# Reading a nanobody interface on a DUF2383 protein

The starting design was a 113-residue nanobody set against a largely helical patch on a DUF2383 domain-containing protein from Bacillota. All structures and binding effects here were computed, and none was measured.

Target sequence: MKRDDAEVLREVQKNTEMAMKAIDTISDKVYDDDLAVQLSKQALKYSEIHNKALDRILEGKAEPYRTNNISQMMLVGGIHSNTLFNTSTSHIAEMLIQGSSRGITDMCKSLNHHERAENTSLEIAKELMDFEEKNIERLKKYL

Starting nanobody: QVQLQESGGGLVQAGGSLRLSCAASGNIFGIILMGWYRQAPGKEREFVAAILWGGLAYYADSVKGRFTISRDNAKNTVYLQMNSLKPEDTAVYYCASLPYGYWGQGTQVTVSS

The predicted pose of the binder on its target:
Amino acid sequence: MKRDDAEVLREVQKNTEMAMKAIDTISDKVYDDDLAVQLSKQALKYSEIHNKALDRILEGKAEPYRTNNISQMMLVGGIHSNTLFNTSTSHIAEMLIQGSSRGITDMCKSLNHHERAENTSLEIAKELMDFEEKNIERLKKYL
Amino acid sequence: QVQLQESGGGLVQAGGSLRLSCAASGNIFGIILMGWYRQAPGKEREFVAAILWGGLAYYADSVKGRFTISRDNAKNTVYLQMNSLKPEDTAVYYCASLPYGYWGQGTQVTVSS
Repeated sequence: MKRDDAEVLREVQKNTEMAMKAIDTISDKVYDDDLAVQLSKQALKYSEIHNKALDRILEGKAEPYRTNNISQMMLVGGIHSNTLFNTSTSHIAEMLIQGSSRGITDMCKSLNHHERAENTSLEIAKELMDFEEKNIERLKKYL
Repeated sequence: QVQLQESGGGLVQAGGSLRLSCAASGNIFGIILMGWYRQAPGKEREFVAAILWGGLAYYADSVKGRFTISRDNAKNTVYLQMNSLKPEDTAVYYCASLPYGYWGQGTQVTVSS
């Protein structure tokens, strides 16, 4: 598998793992039932996209992304700090929109730095970015 | 590595109930959600239910209101309570841990009419 394909797919893994961790971390602060259902669906879809990237990396005999425990702890700490005094549905939605926007930005940076990435890795990266755009649109109604 | 062990499958008459269990062991630090999938003969594997470690749950439309997923985080175990079973629920039920896609061996559920 080309180096650029593996880097793009590792970014997909990283992006989706962090997104799932964010949802899990705020899950006990979500009091709106419709939002709770939506976030559960988002977490499942992130896991499916993650596994597409992982399966492709393993088929290509490349090294998968390894979870960075320090980065996850910093994410968890940041979420707790941001929700220490405000757990309103609107604040949670704003934080999640910002997270999805950051995920799209990071994915675009990876694609711009890995221009030799090919069809399958690009399709998976595009699936993630399109999903994040839809997530942002769905979250806007809770602001 | 994560090992998943399912139990609780069997034969039941339509309208009956079963409770499936899935115990996770090994390096479970990275598990964010656990779920149940099922596969009937000649069909593709389909999603049934999932639960986040934090407690949010999601169900396929075909089982919503009949099945309940729950967790015991101290035992690293998830449960699927299946009520009002139909012949259409006949399948091998698989436990999965995510994001890394570890799967159990499956447990047969057979619902007779």

Numbering runs sequentially along each chain and follows no antibody scheme. In CDR1, I32 rested against target M20, K21 and D24, while L33 joined framework residue F47 at target L44. In CDR2, the backbones of W53 and G54 hydrogen-bonded to target D24, and L52, L56 and Y58 lay along the target between S27 and L44. CDR3 placed L98 against target S47, and P99 and Y100 around target E17 and H50.

Each round made one substitution in the baseline, the best design up to that point.

## CDR2 and neighbouring CDR1

Round 1 tried L56P, and predicted affinity fell sharply. The CDR2 leucine had rested against target S27 and A36, but the variant could not be placed reliably on the target. Proline shortens the side chain's reach and constrains the backbone, and either could have unsettled the loop.

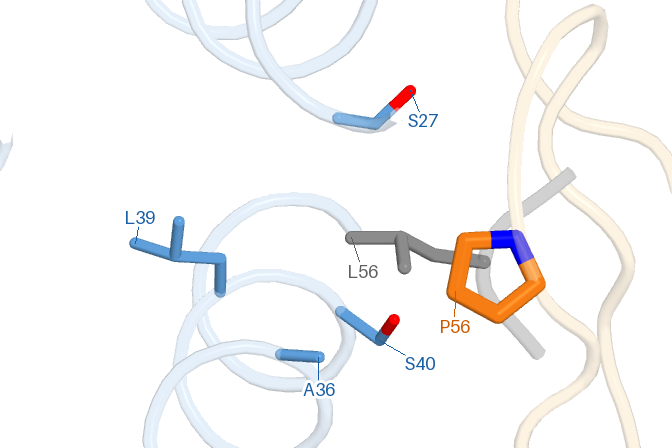
L56P beside target S27, A36, L39 and S40, with the old side chain in gray, the new one in orange and target residues in blue. The close-ups each come from a single predicted structure, whose polar contacts are dashed; the description keeps to bonds found in a majority of the models.

In round 2, L52S was predicted to be strongly affinity-reducing. This CDR2 leucine had met target A43, and with serine no convincing complex emerged. A small polar group is probably a poor cover for alanine's nonpolar methyl.

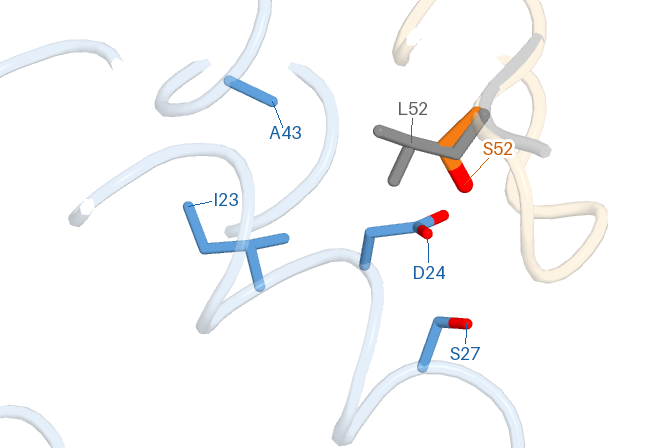
L52S laid onto the baseline pose, near target I23, D24, S27 and A43.

Bearing I32V in round 3, the nanobody was expected to bind less strongly, a clear but more moderate drop. I32 had lain against target M20, K21 and D24, and the variant's placement was uncertain. Valine is just one carbon shorter, which suggests that reach mattered here.

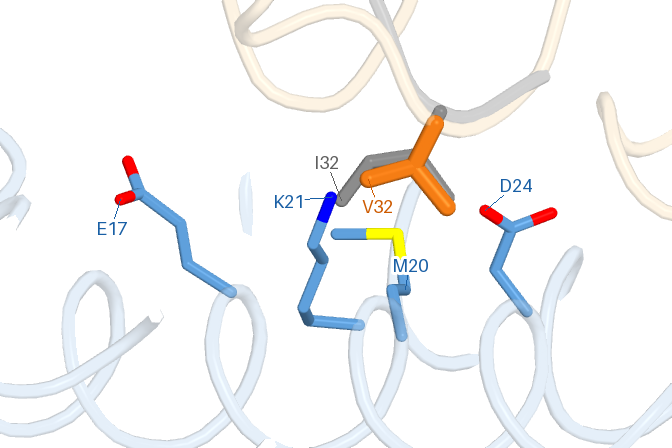
I32V next to target E17, M20, K21 and D24.

Round 4 brought G54S, and the model gave severely impaired binding. The glycine backbone had hydrogen-bonded to target D24 and S27; the serine variant had no dependable binding geometry. A side chain may crowd that close approach or disfavor a turn that glycine makes easily.

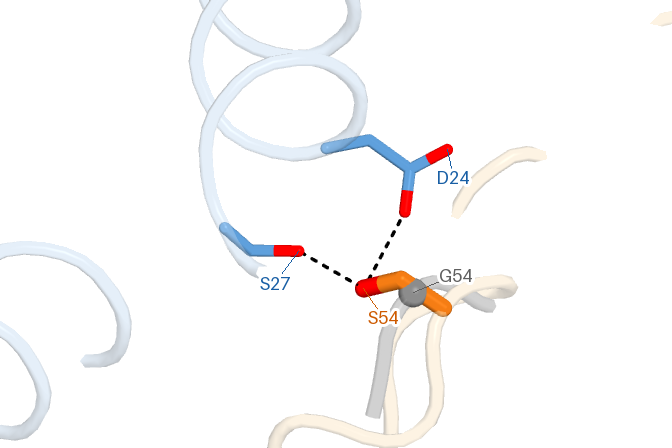
G54S alongside target D24 and S27.

Round 5 tried Y58E, and predicted affinity rose sharply. The CDR2 tyrosine had leaned on target S40, K41 and L44. Glutamate kept the L44 contact while hydrogen-bonding to S40 and forming a salt bridge with K41. Its carboxylate plausibly suited a hydroxyl and a positive charge better than the aromatic ring had.

Other contacts shifted too. Binder F29 gained target E17 and M20, and binder L56 reached target L39. In CDR3, L98 stopped nestling against target S47, and Y100 lost its hydrogen bond to target T67. The Y58E design became the baseline.

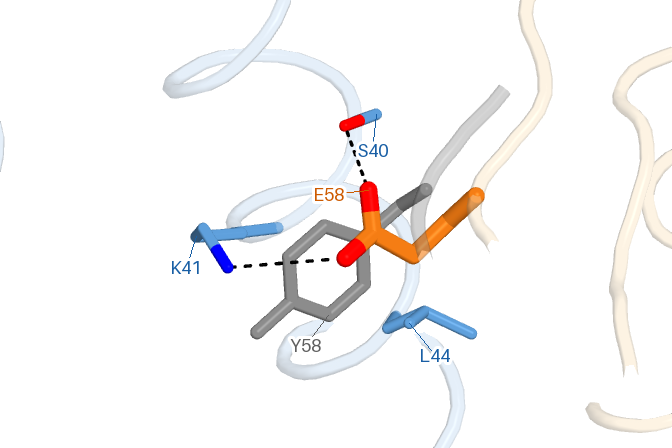
Y58E facing target S40, K41 and L44.

## Positions 29, 56 and 98, across the three loops

In round 6, F29K was modelled as strongly affinity-reducing. The CDR1 phenylalanine had spanned target E17, M20 and T67, and the lysine variant found no well-defined position. Lysine could in principle pair with E17, but the broad nonpolar ring seems to have been worth more.

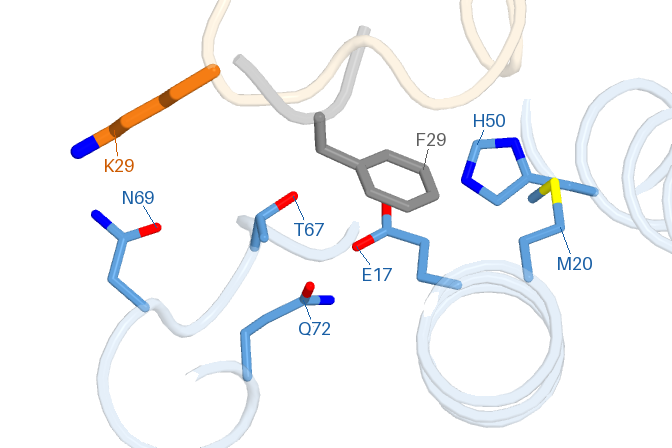
F29K laid onto the baseline pose, near target E17, M20, H50, T67, N69 and Q72.

With L56V in round 7, the nanobody was predicted to bind far less strongly. In this baseline, L56 touched target S27, L39 and S40. The variant's pose was unreliable, perhaps because valine, though still hydrophobic, branches at the backbone end and lacks leucine's length.

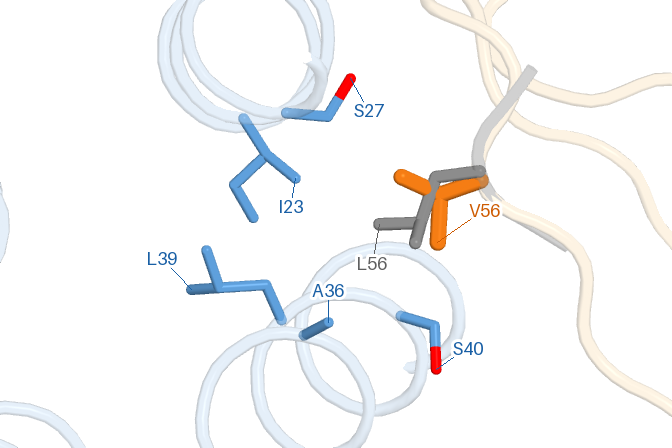
L56V laid onto the baseline pose, near target I23, S27, A36, L39 and S40.

For L56F in round 8, the model reported badly impaired binding. No trustworthy arrangement replaced leucine's contacts with target S27, L39 and S40. Since both a smaller and a larger hydrophobic side chain had fared poorly, this spot appeared to select for shape.

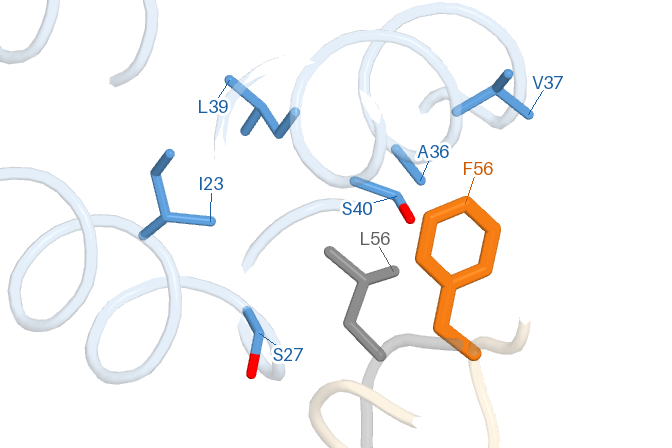
L56F among target I23, S27, A36, V37, L39 and S40.

Round 9 tested L98R, and predicted affinity dropped steeply. In CDR3, the leucine's backbone hydrogen bond to target S47 gave way to arginine lying against target S47 and N51. Elsewhere, binder A57 gained a backbone hydrogen bond to target S40, E58 pressed against target K41, and P99 reached target E17.

However, binder F29 let go of target E17 and M20, and binder L33 left target L44. Accommodating the long, charged arginine may have cost more in CDR1 than it returned elsewhere.

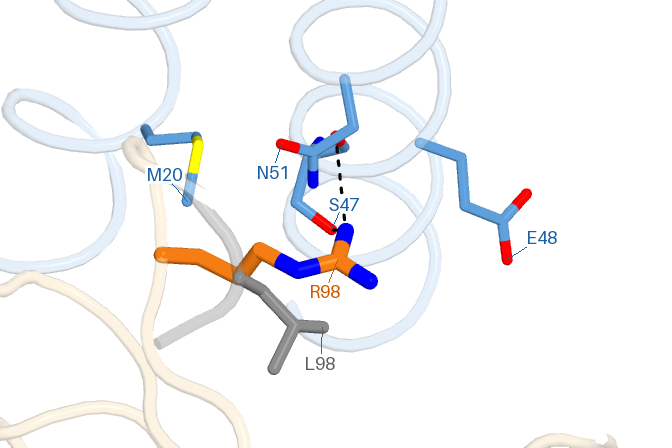
L98R with the old binder laid onto the new pose, near target M20, S47, E48 and N51.

In round 10, F29H was computed to be strongly affinity-reducing. The ring that had covered target E17, M20 and T67 became smaller and more polar, and the complex could not be modelled with confidence. Aromatic character alone was apparently not enough.

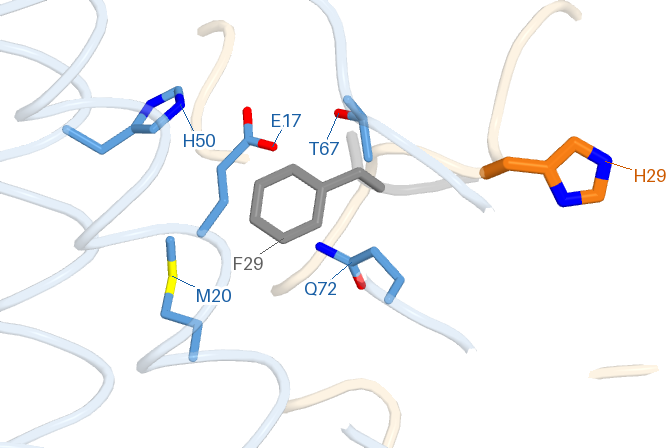
F29H laid onto the baseline pose, near target E17, M20, H50, T67 and Q72.

## Side chains facing target K41, H50, L39 and M20

Carrying E58G in round 11, the nanobody was expected to bind much more weakly. Glycine has nothing with which to reproduce glutamate's hydrogen bond to target S40, salt bridge to K41 or contact with L44. The variant had no settled pose, consistent with those interactions holding CDR2 in place.

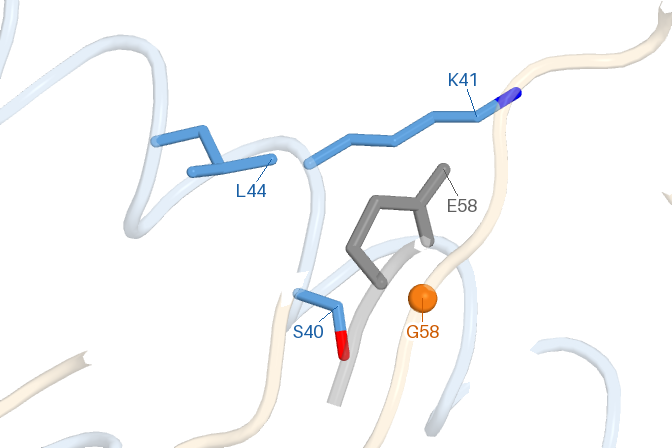
E58G opposite target S40, K41 and L44.

Round 12 introduced P99Y, and modelled binding was heavily impaired. The CDR3 proline had touched target M20 and H50 and made a backbone hydrogen bond to H50. The tyrosine variant gave no reliable complex, so the contacts leave the cause open. One possibility is that its hydroxyl was poorly accommodated.

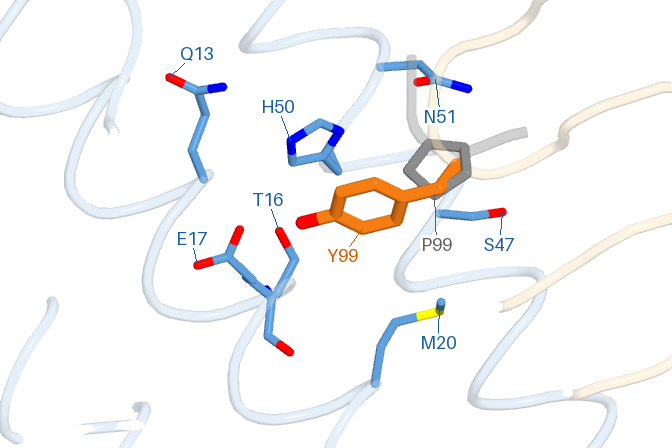
P99Y among target Q13, T16, E17, M20, S47, H50 and N51.

Round 13 tried L56G, and predicted affinity went far down. This deleted the side chain that had met target S27, L39 and S40, and the variant's position was uncertain. Lost nonpolar contact and a looser loop could both have contributed.

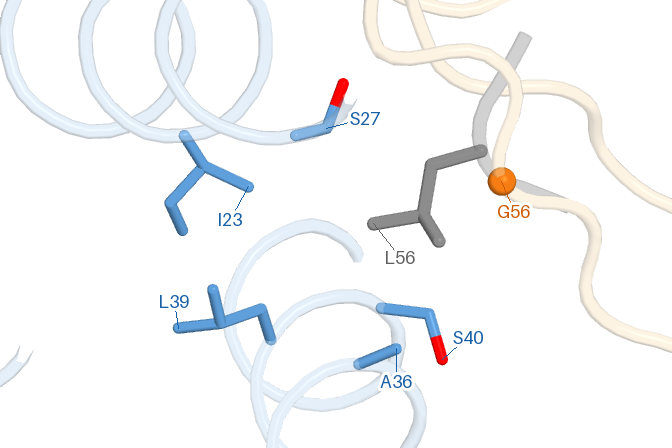
L56G laid onto the baseline pose, near target I23, S27, A36, L39 and S40.

In round 14, F29S was predicted to be strongly affinity-reducing. Serine is too short to span target E17, M20 and T67 as phenylalanine had, and no credible pose emerged. Alongside lysine and histidine, it pointed to a need for a large nonpolar surface.

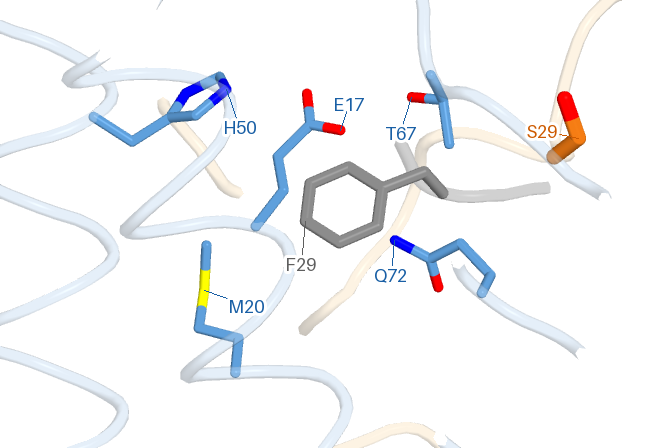
F29S laid onto the baseline pose, near target E17, M20, H50, T67 and Q72.

## Along CDR2 and into CDR3

Bearing A50P in round 15, the nanobody was computed to bind far less strongly. The alanine at the start of CDR2 had only grazed target L44, so that contact hardly explains why the variant could not be placed reliably. Proline lacks a backbone NH and may have distorted the strand supporting the loop.

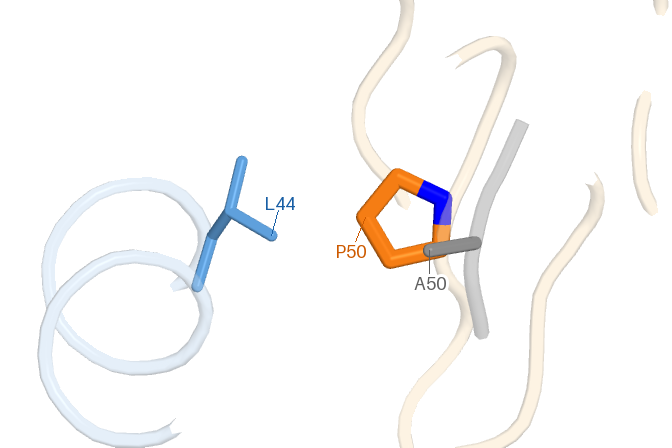
A50P near target L44.

For E58Q in round 16, the model returned greatly impaired binding, with no dependable pose. Glutamine is about the size of glutamate and could still hydrogen-bond to target S40 and touch L44, but it cannot form the salt bridge with K41. That made the negative charge the likeliest key to this position.

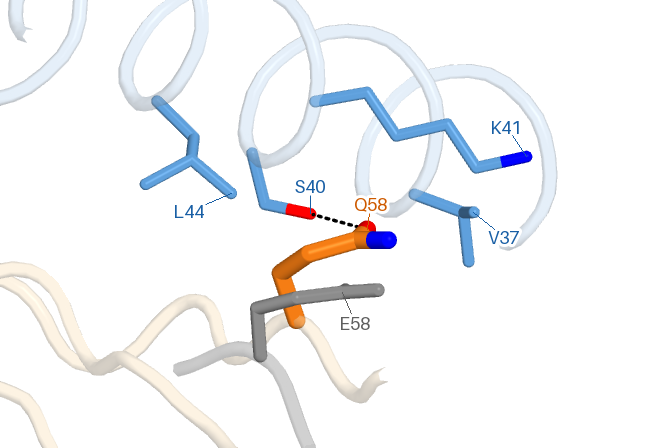
E58Q beside target V37, S40, K41 and L44.

Round 17 tested G54D, and predicted affinity fell a long way. The glycine backbone had hydrogen-bonded to target D24, and the variant's placement was unresolved. Aspartate would put like charges close together, but neutral serine had also done badly, so crowding or backbone strain was the more general explanation.

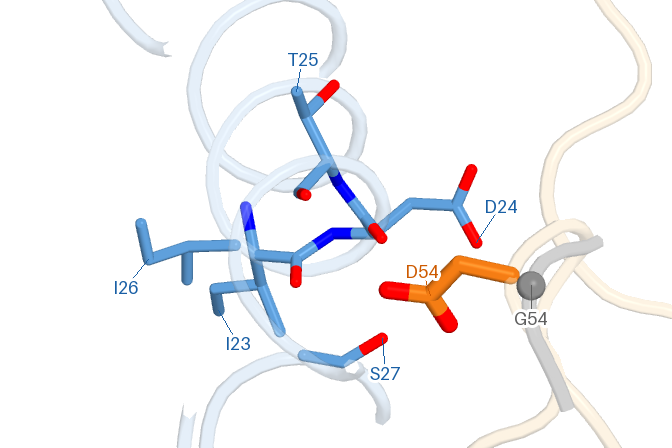
G54D laid onto the baseline pose, near target I23, D24, T25, I26 and S27.

In round 18, P99F was predicted to be affinity-enhancing, by a clear margin. Phenylalanine kept proline's contacts with target M20 and H50, including the backbone hydrogen bond, and extended to target T16, E17 and S47. Binder L33 gained target M20 and A43, while binder F29 exchanged target M20 for Q72. Binder I32 lost target K21, and Y100 lost target L54.

The ring probably helped by filling more of the space around target M20 and H50. Tyrosine differs only by a hydroxyl, suggesting that the site had room for a ring but not for a polar tip. P99F was carried forward.

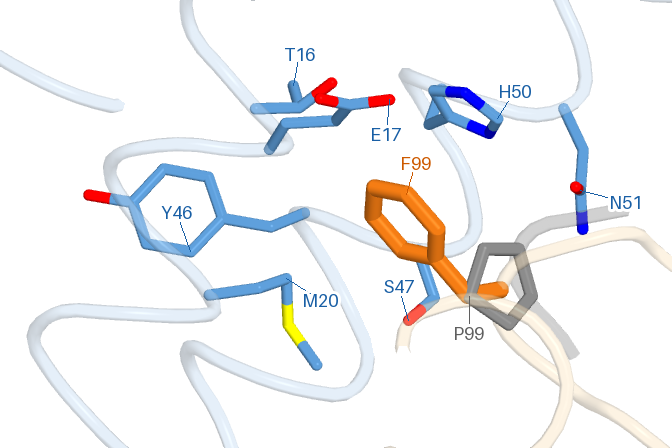
P99F among target T16, E17, M20, Y46, S47, H50 and N51.

## The whole interface

The best design was Y58E+P99F. It had a confidently modelled interface and was predicted to bind far better than the starting nanobody.

Final sequence: QVQLQESGGGLVQAGGSLRLSCAASGNIFGIILMGWYRQAPGKEREFVAAILWGGLAEYADSVKGRFTISRDNAKNTVYLQMNSLKPEDTAVYYCASLFYGYWGQGTQVTVSS

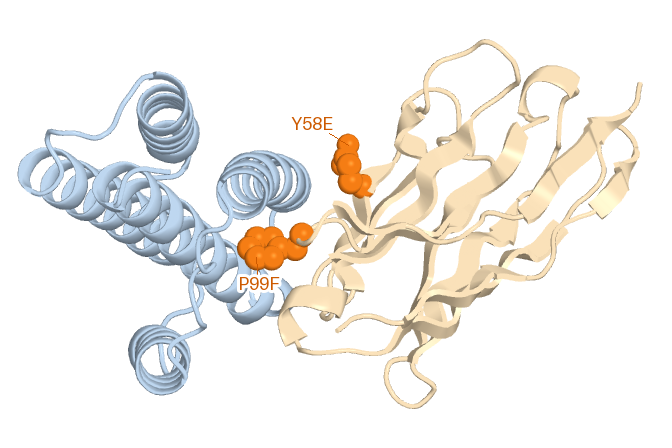
The final complex, with the target in pale blue, the binder in pale orange and the side chains changed from the start as orange spheres.

For this target, the predictions favor a negative charge at binder position 58, where glutamate met target S40 and K41, and phenylalanine at 99, against target M20 and H50. They favor nonpolar side chains of particular shapes around these: phenylalanine at 29 by target E17 and T67, isoleucine at 32 by M20, leucine at 52 by A43, and leucine at 56 by L39.

The predictions also favor keeping glycine at binder position 54, where it and W53 made backbone hydrogen bonds to target D24. Binder L33 and F47 covered target L44, and the backbones of binder L98 and G101 bonded to target N51, though of these four only L98 was varied.

The computed results argue against proline at binder positions 50 and 56, polar replacements at 29 and 52, arginine at 98 and tyrosine at 99. Even conservative changes, such as valine at 32 or 56 and glutamine at 58, were predicted to weaken binding.